# Substitutions in a minibinder against L-fuculose phosphate aldolase

The target is L-fuculose phosphate aldolase from Methanocaldococcus jannaschii.

Target sequence: MDKKQFIKICRKLYDRKYVVGSGGNVSVKEGDKIYLTPTGSILGFLKEDDIAEMDLDGNVIKGKPTSEKNLHLMIYRKRNDINAIIHTHSLISTFLSTINKEIELLTPEGKIFLKKIGYVDYYEAGSLKLAEETAKRDEDVIILKNHGVVCLGKDLIDAYIKVEVLEEQAKLTLLNLLVKK

Starting binder sequence: GVDLKKFREKLSEIFAKSYEARRELLKEALKELDESNPSVVEFIMTSMEMIEMILEFHREQPGVPIEFVKELVQEIIDYSHEYQERKSQ

Predicted starting complex, target first:
């Protein structure tokens, strides 16, 4: 697993303000091992040795994984085409979910990279119910209403592109609300 | 136009204060923007920046329920539609 890339992506998420404080989490699956951000971490400050590890049975191998470890684990168990998961609190995407405004796919990049956006009702962060309901989704981009977003990728770069593209579609959707029709 | 640096500074000062103080700051900023007679595009883009700032402050330091933030955002949207209506006539 490319730990330098993992740390670079976490820093990008923090620097671009897709997460604030200790919010957000990232994982990569390689073989039967899952590498995850640790609980309580600030993504912009992570070092390679901070990366936690668990197996696909849920046994913790190293460190203390994110409080959302079950969300990540359950998705990987259902989706063998997914090898990276990024959960953020992307500002506009999250806000639109609080007013029940669906994000529109307004550019070719949105349609190509995101395809379809899934929605999950609010459940307590870190709960098994949140993990279960999210893992039922077939989409690669899932809005956790009133909470944040989850972007799934075949690798970490693919998941990261979806984070960026999603928030841009969200901004365009909000901009459309400002335009008189 | 409106001075967005001044708007951000004042918003930061009152963020832990009541919803009414935030609403009054917003009304003053929208009036200043309106009175500067901007193009429709300038009004819309400035309004988007104001919304982003309000949401950023709420995400970092939620001093009031999200319902009041939704009301502030809706006021900006409504004002933008009214401004565009006036400029189209």
């Amino acid at each position: 697993m490319d730990k330098k890339q993992f740390i670079k992506i976490c820093r990008k998420l923090y620097d671009r303000k897709y997460v604030v404080g200790s919010g957000g989490n990232v994982s990569v699956k390689e073989g039967d091992k899952i590498y995850l951000t640790p609980t309580g971490s600030i993504l912009g400050f992570l070092k390679e040795d901070d990366i936690a590890e668990m197996d696909l049975d849920g046994n913790v191998i190293k460190g203390k994984p994110t409080s959302e470890k079950n969300l990540h684990l359950m998705i990987y168990r259902k989706r063998n085409d997914i090898n990276a998961i990024i959960h953020t609190h992307s500002l506009i995407s999250t806000f639109l979910s609080t007013i029940n405004k669906e994000i529109e796919l307004l550019t070719p990049e949105g349609k190509i990279f995101l395809k379809k956006i899934g929605y999950v009702d609010y459940y307590e962060a870190g709960s098994l119910k949140l993990a279960e309901e999210t893992a039922k989704r077939d989409e690669d981009v899932i809005i956790l209403k009133n909470h944040g977003v989850v972007c799934l990728g075949k690798d970490l770069i693919d998941a990261y592109i979806k984070v960026e593209v999603l928030e841009e579609q969200a901004k365009l959707t909000l901009l459309n609300l400002l335009v008189k029709k | 136009g409106v001075d967005l640096k001044k708007f951000r500074e004042k918003l930061s000062e009152i963020f832990a204060k009541s919803y009414e103080a935030r609403r009054e700051l917003l009304k003053e900023a929208l009036k200043e923007l309106d009175e500067s007679n901007p193009s429709v595009v300038e009004f819309i883009m400035t309004s988007m920046e104001m919304i982003e700032m309000i949401l950023e402050f709420h995400r970092e330091q939620p001093g009031v329920p999200i319902e009041f933030v939704k009301e502030l955002v809706q006021e900006i949207i409504d004002y933008s539609h009214e401004y565009q209506e006036r400029k189209s006539q």

Nothing here is measured experimentally; all structures and binding effects are computational predictions.

## Trial 1: H81Y

The binder's His81, on helix 4, hydrogen bonds to the backbone of target Leu177 and rests against Lys180. As a result of H81Y, predicted affinity holds roughly steady, and the starting design remains the reference.

Tyrosine keeps both contacts and adds target Leu178 and Val179. Elsewhere, binder Glu85 gains a salt bridge to target Lys180, while binder Ile77 loses target Leu177. The larger ring appears to fit without a net benefit.

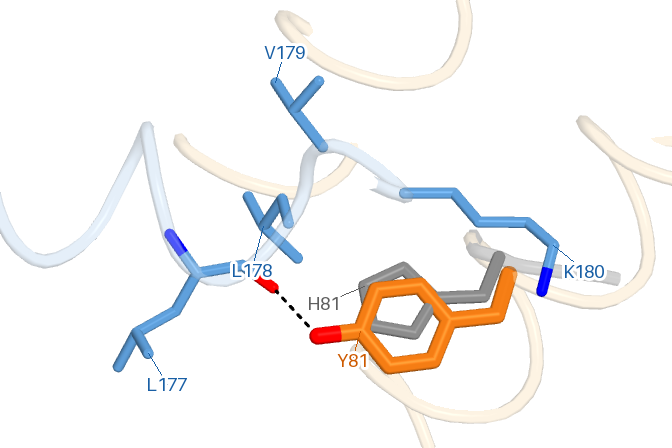
H81Y with target Leu177 through Lys180, showing the old side chain in gray, the new one in orange and target residues in blue. Only one of the repeated predictions is pictured each time, with dashes for its possible hydrogen bonds; a bond that most other predictions lack is treated as absent in the text.

## Trial 2: E60W

Binder Glu60, on helix 3, has no lasting contact with the target. For the E60W variant, the computed verdict is an impaired binder, so it is set aside.

Tryptophan reaches target Val20 and Gly21, but binder Ile44 loses target Leu178. The bulky ring may shift how the helix sits, or the lost negative charge may matter.

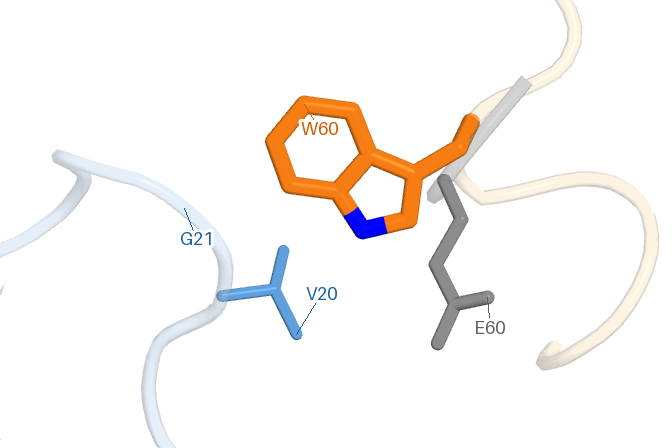
E60W beside target Val20 and Gly21.

## Trial 3: K70Y and V73Y

On binder helix 4, Lys70 hydrogen bonds to the backbone of target Thr98 and touches Thr98 and Ile99, while binder Val73 meets target Phe95. Should K70Y and V73Y be adopted, the target is expected to be held more weakly. The reference stays.

Both tyrosines contact target Phe95 and Ile99. Tyr70 also hydrogen bonds to target Thr98, though no longer to its backbone, and Tyr73 reaches target Leu174. Crowding could explain the loss, as could repulsion, since binder Arg8 now sits near target Lys17. Neither substitution can be blamed individually.

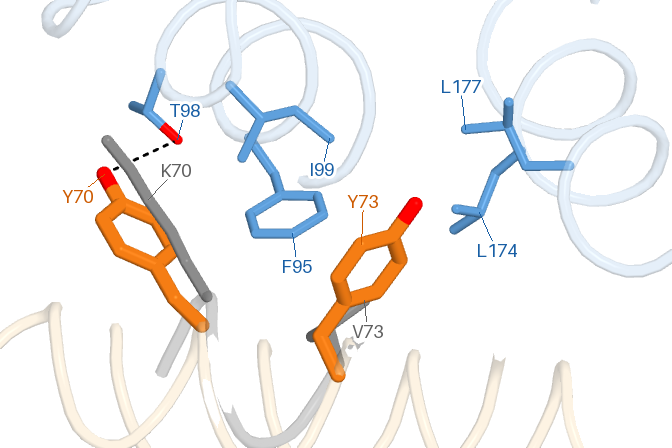
K70Y and V73Y with target Phe95, Thr98, Ile99, Leu174 and Leu177.

## Trial 4: K17E and M48E

The binder's own Lys17, on helix 1, has no regular target partner. Its Met48, on helix 3, lies against target Lys171, Leu174, Leu175 and Leu178. The predicted binding call for K17E with M48E is a slight gain, and this variant becomes the reference.

Glu48 keeps methionine's neighbors. Binder Glu52 now forms a salt bridge with target Lys171 and touches Ile92, and binder Ile51 reaches target Leu174. Glutamate plausibly suits this spot because its methylenes can cover leucines while its charge sits near a lysine, although K17E may also contribute.

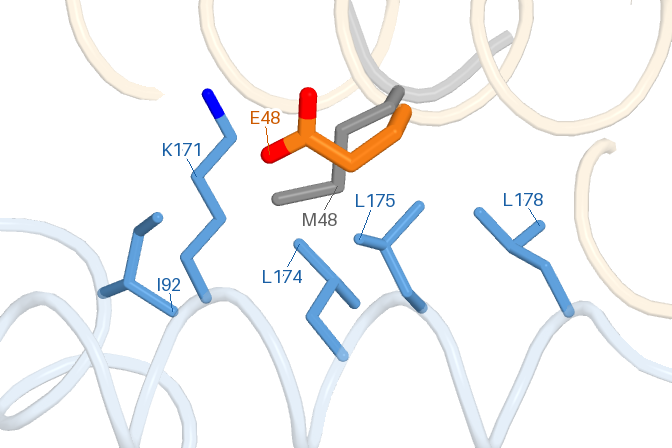
M48E among target Ile92, Lys171, Leu174, Leu175 and Leu178.

## Trial 5: F57V

Binder Phe57 is on helix 3 and makes no sustained target contact. As a result of F57V, modelled affinity increases, and the substitution joins the reference.

Valine does not engage the target either, so contacts do not explain the gain. A smaller side chain might help the binder's own helices settle together.

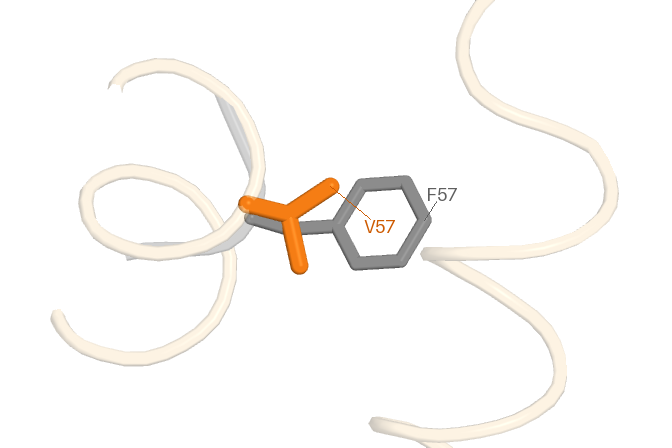
F57V, with no target residue near enough to show.

## Trial 6: E48M and H81N

Binder Glu48 touches target Lys171, Leu174, Leu175 and Leu178, while binder His81 bonds to the target's Leu177 backbone and meets Lys180. For the variant with E48M and H81N, the predicted verdict is a severely impaired binder. Neither is kept.

Methionine covers the same residues, but binder Ile51 loses target Leu174 and binder Glu52 loses target Ile92. Asn81 only grazes target Leu178 and Lys180, without the hydrogen bond. Asparagine may be too short here, though both substitutions could share the cost.

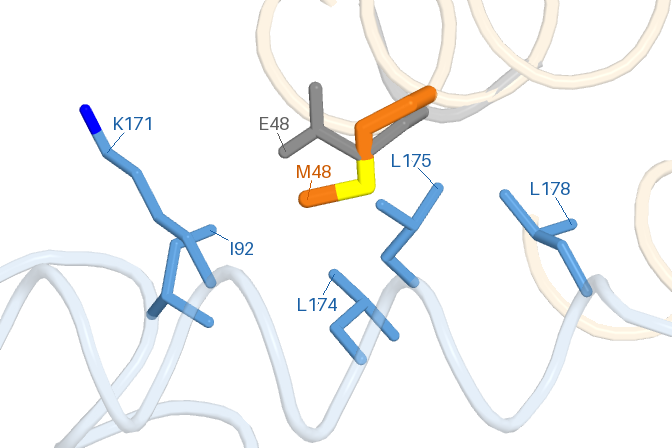
E48M with target Ile92, Lys171, Leu174, Leu175 and Leu178.

## Trial 7: N37G and E48A

Asn37 sits in a binder loop without a consistent target contact, and binder Glu48 covers target Lys171 and the nearby leucines. If the binder takes on N37G and E48A, its engagement with the target is predicted to be impaired, so the reference is unchanged.

Ala48 merely brushes target Leu175 and Leu178, and binder Glu52 loses both target Ile92 and its salt bridge to Lys171. Alanine probably leaves this patch underfilled. Gly37 gains no contact, but could add unfavorable flexibility.

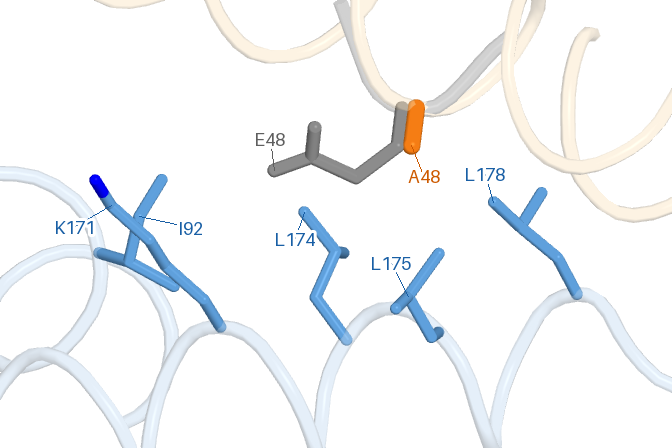
E48A with target Ile92, Lys171, Leu174, Leu175 and Leu178.

## Trial 8: E48M and I66P

Binder Glu48 again starts against target Lys171 and the leucines, while Ile66, on binder helix 4, skims target Phe95 and Thr98. As a result of E48M and I66P, computed affinity decreases, and the pair is dropped.

Pro66 gives up those light contacts and may disturb its helix. Met48 retains its partners, but the Ile51 and Glu52 contacts that the binder gained in trial 4 disappear. This echoes trial 6 and suggests that Glu48 supports its neighbors, although position 48 is never changed alone.

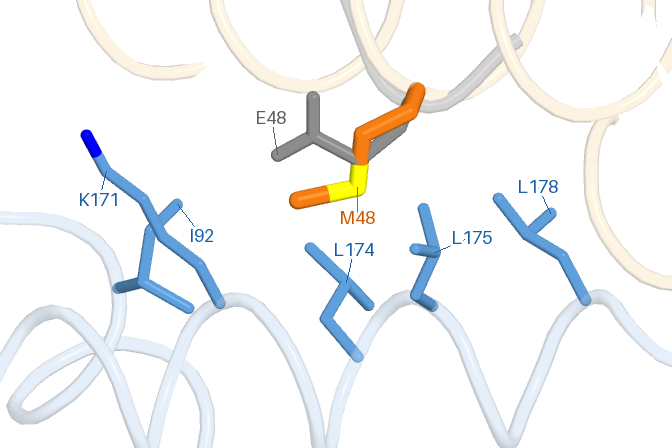
E48M beside target Ile92, Lys171, Leu174, Leu175 and Leu178.

## Trial 9: R59D and K70V

Arg59, on binder helix 3, hydrogen bonds to the backbones of target loop residues Lys17 and His89 and leans on Val20 and Leu91. Binder Lys70 bonds to the target's Thr98 backbone. The predicted binding call for R59D with K70V is a large loss, and the reference stands.

The binder can no longer be placed reliably, so its new contacts are unknown. Both substitutions remove long, positively charged hydrogen bond donors, which probably serve the target's backbone carbonyls in a way aspartate and valine cannot.

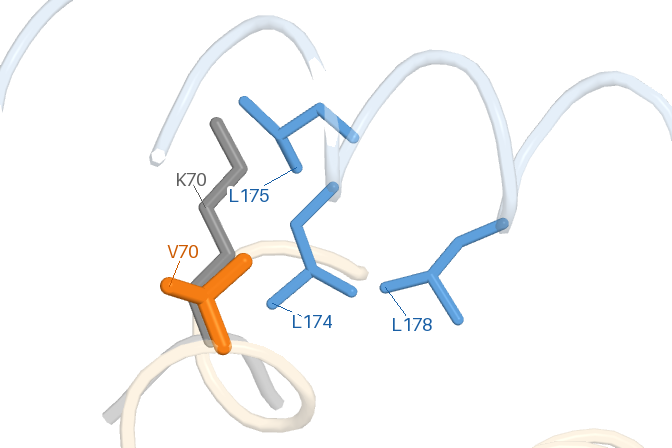
K70V with target Leu174, Leu175 and Leu178, the old binder overlaid on the new pose.

## Trial 10: I44V and S80P

Ile44, on binder helix 3, touches target Leu178 and Val179. Ser80, on binder helix 4, hydrogen bonds to that leucine's backbone. Should I44V and S80P be adopted, the target is predicted to be held far more weakly, so neither goes forward.

No dependable binding geometry emerges. Proline removes the hydroxyl and likely distorts helix 4, while valine shortens a hydrophobic contact. Their effects cannot be separated here.

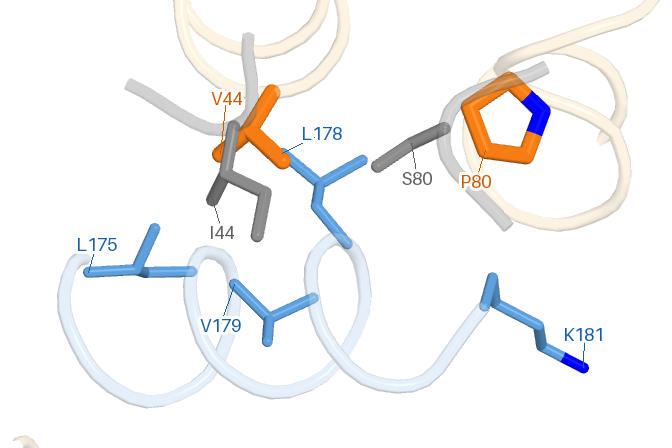
I44V and S80P with target Leu175, Leu178, Val179 and Lys181.

## Trial 11: E56Y

In the reference, Glu56 on binder helix 3 lies against target Leu91. The computed verdict on the E56Y variant is a greatly impaired binder, and Glu56 stays.

The variant's position on the target is too uncertain for contacts to explain this. Tyrosine may be too bulky beside target Leu91, or glutamate's charge may be useful there.

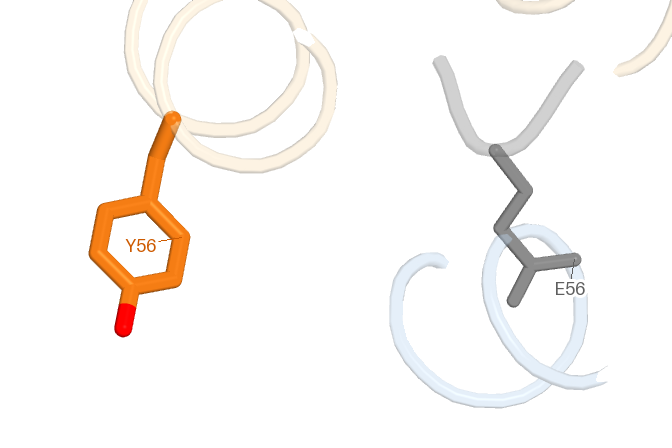
E56Y, with the old binder superimposed on the new pose and no target residue close enough to draw.

## Trial 12: R59Y and V69I

Binder Arg59 links the backbones of target Lys17 and His89, while Val69, on binder helix 4, has only a glancing contact with target Phe95. If the binder takes on R59Y and V69I, its engagement is expected to be severely impaired. Both are discarded.

The bound arrangement is again uncertain. Tyrosine probably cannot reproduce arginine's hydrogen bonding. Both replacements of Arg59 accompany large predicted losses, which points to an anchoring role, though each comes with a second substitution.

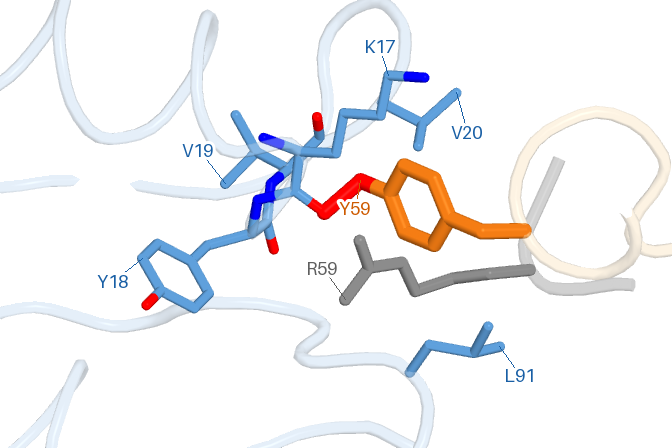
R59Y with target Lys17 through Val20 and Leu91, the old binder overlaid on the new pose.

## Trial 13: L55V and H81Y

Leu55, on binder helix 3, nestles against target Leu91 and Phe95, and binder His81 meets target Leu177 and Lys180. As a result of L55V and H81Y, predicted affinity decreases, leaving the reference as it is.

Val55 keeps leucine's partners, and Tyr81 repeats its trial 1 contacts. Binder Glu56 gains a salt bridge to target Lys17, but binder Glu48 and Ile77 lose target Lys171 and Leu177, respectively. Since H81Y alone is about neutral in the starting design, suspicion falls on valine, which is shorter than leucine and less suited to a helix.

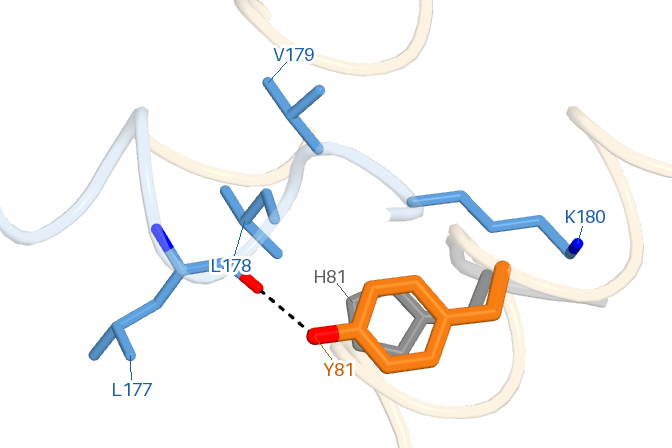
H81Y beside target Leu177, Leu178, Val179 and Lys180.

## Trial 14: S47A and F68D

Ser47, on binder helix 3, contacts target Leu178, whereas Phe68, on binder helix 4, has no stable target partner. The modelled binding call for S47A with F68D is a slight gain, and both enter the reference.

Ala47 stays against target Leu178, and binder Ser80 now rests on that leucine too. Alanine favors helices and plausibly suits a hydrophobic neighbor better than serine. Asp68 remains off the interface, but an indirect contribution is possible.

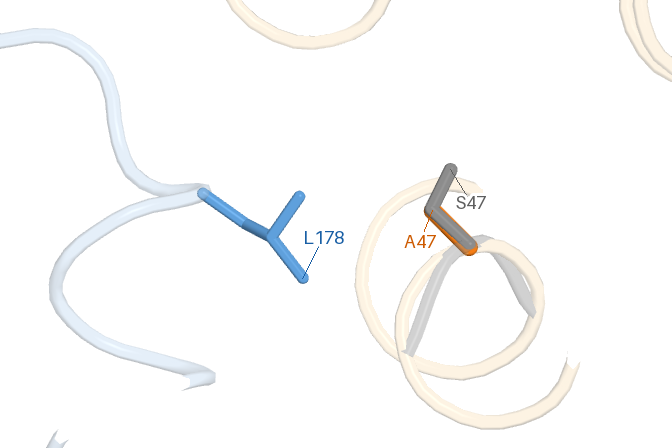
S47A next to target Leu178.

## Trial 15: Q61N and P65D

Gln61 and Pro65 are binder loop residues without persistent target contacts. If the binder takes on Q61N and P65D, its engagement is predicted to be largely preserved. The existing reference is retained.

Neither new residue engages the target, and binder Met45 loses target Leu175 at no evident net cost. The loop seems to tolerate this pair.

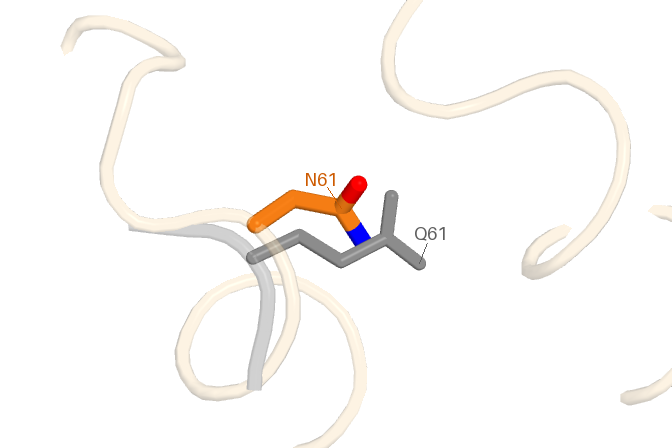
Q61N, with no target residue within drawing range.

## What the predictions favor for this target

The best design is the trial 14 variant, which carries K17E, S47A, M48E, F57V and F68D and is predicted to bind far better than the start.

Final sequence: GVDLKKFREKLSEIFAESYEARRELLKEALKELDESNPSVVEFIMTAEEMIEMILEVHREQPGVPIEDVKELVQEIIDYSHEYQERKSQ

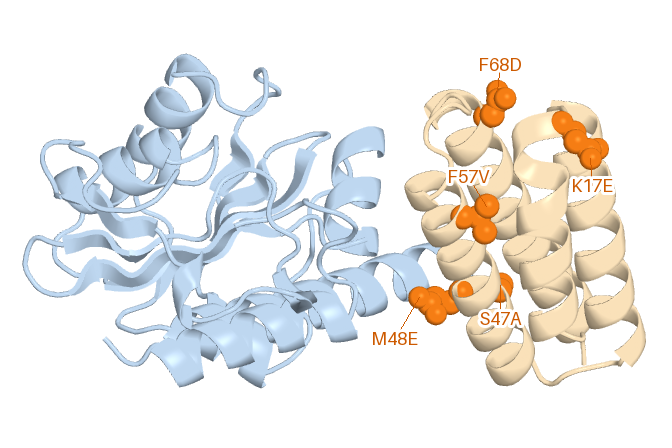
The final complex, with the target pale blue, the binder pale orange and side chains that differ from the start as orange spheres.

The predictions favor a binder whose helices 3 and 4 cover the target's hydrophobic helical surface. Binder Ile44, Ala47, Ile51 and Ile77 surround target Leu178, while binder Leu55 and Val73 cover target Phe95. Aliphatic side chains appear to suit these positions, probably with leucine preferred to valine at 55.

Around them, the favored designs hydrogen bond to the target's backbone through binder Arg59, Lys70, Ser80, His81 and Gln84, with tyrosine tolerated at 81 in the starting design. They also place glutamates at binder positions 48 and 52 near target Lys171, at 56 beside target Leu91, and at 85 against target Lys180. Away from the interface, valine is favored over phenylalanine at binder position 57.

On the binder, the predictions argue directly against tyrosine at 56 and tryptophan at 60. Paired substitutions also caution against replacing Arg59 or Lys70, shrinking residue 48 or 81, or introducing proline into helix 4. Extra contacts from a bigger ring do not by themselves improve predicted binding.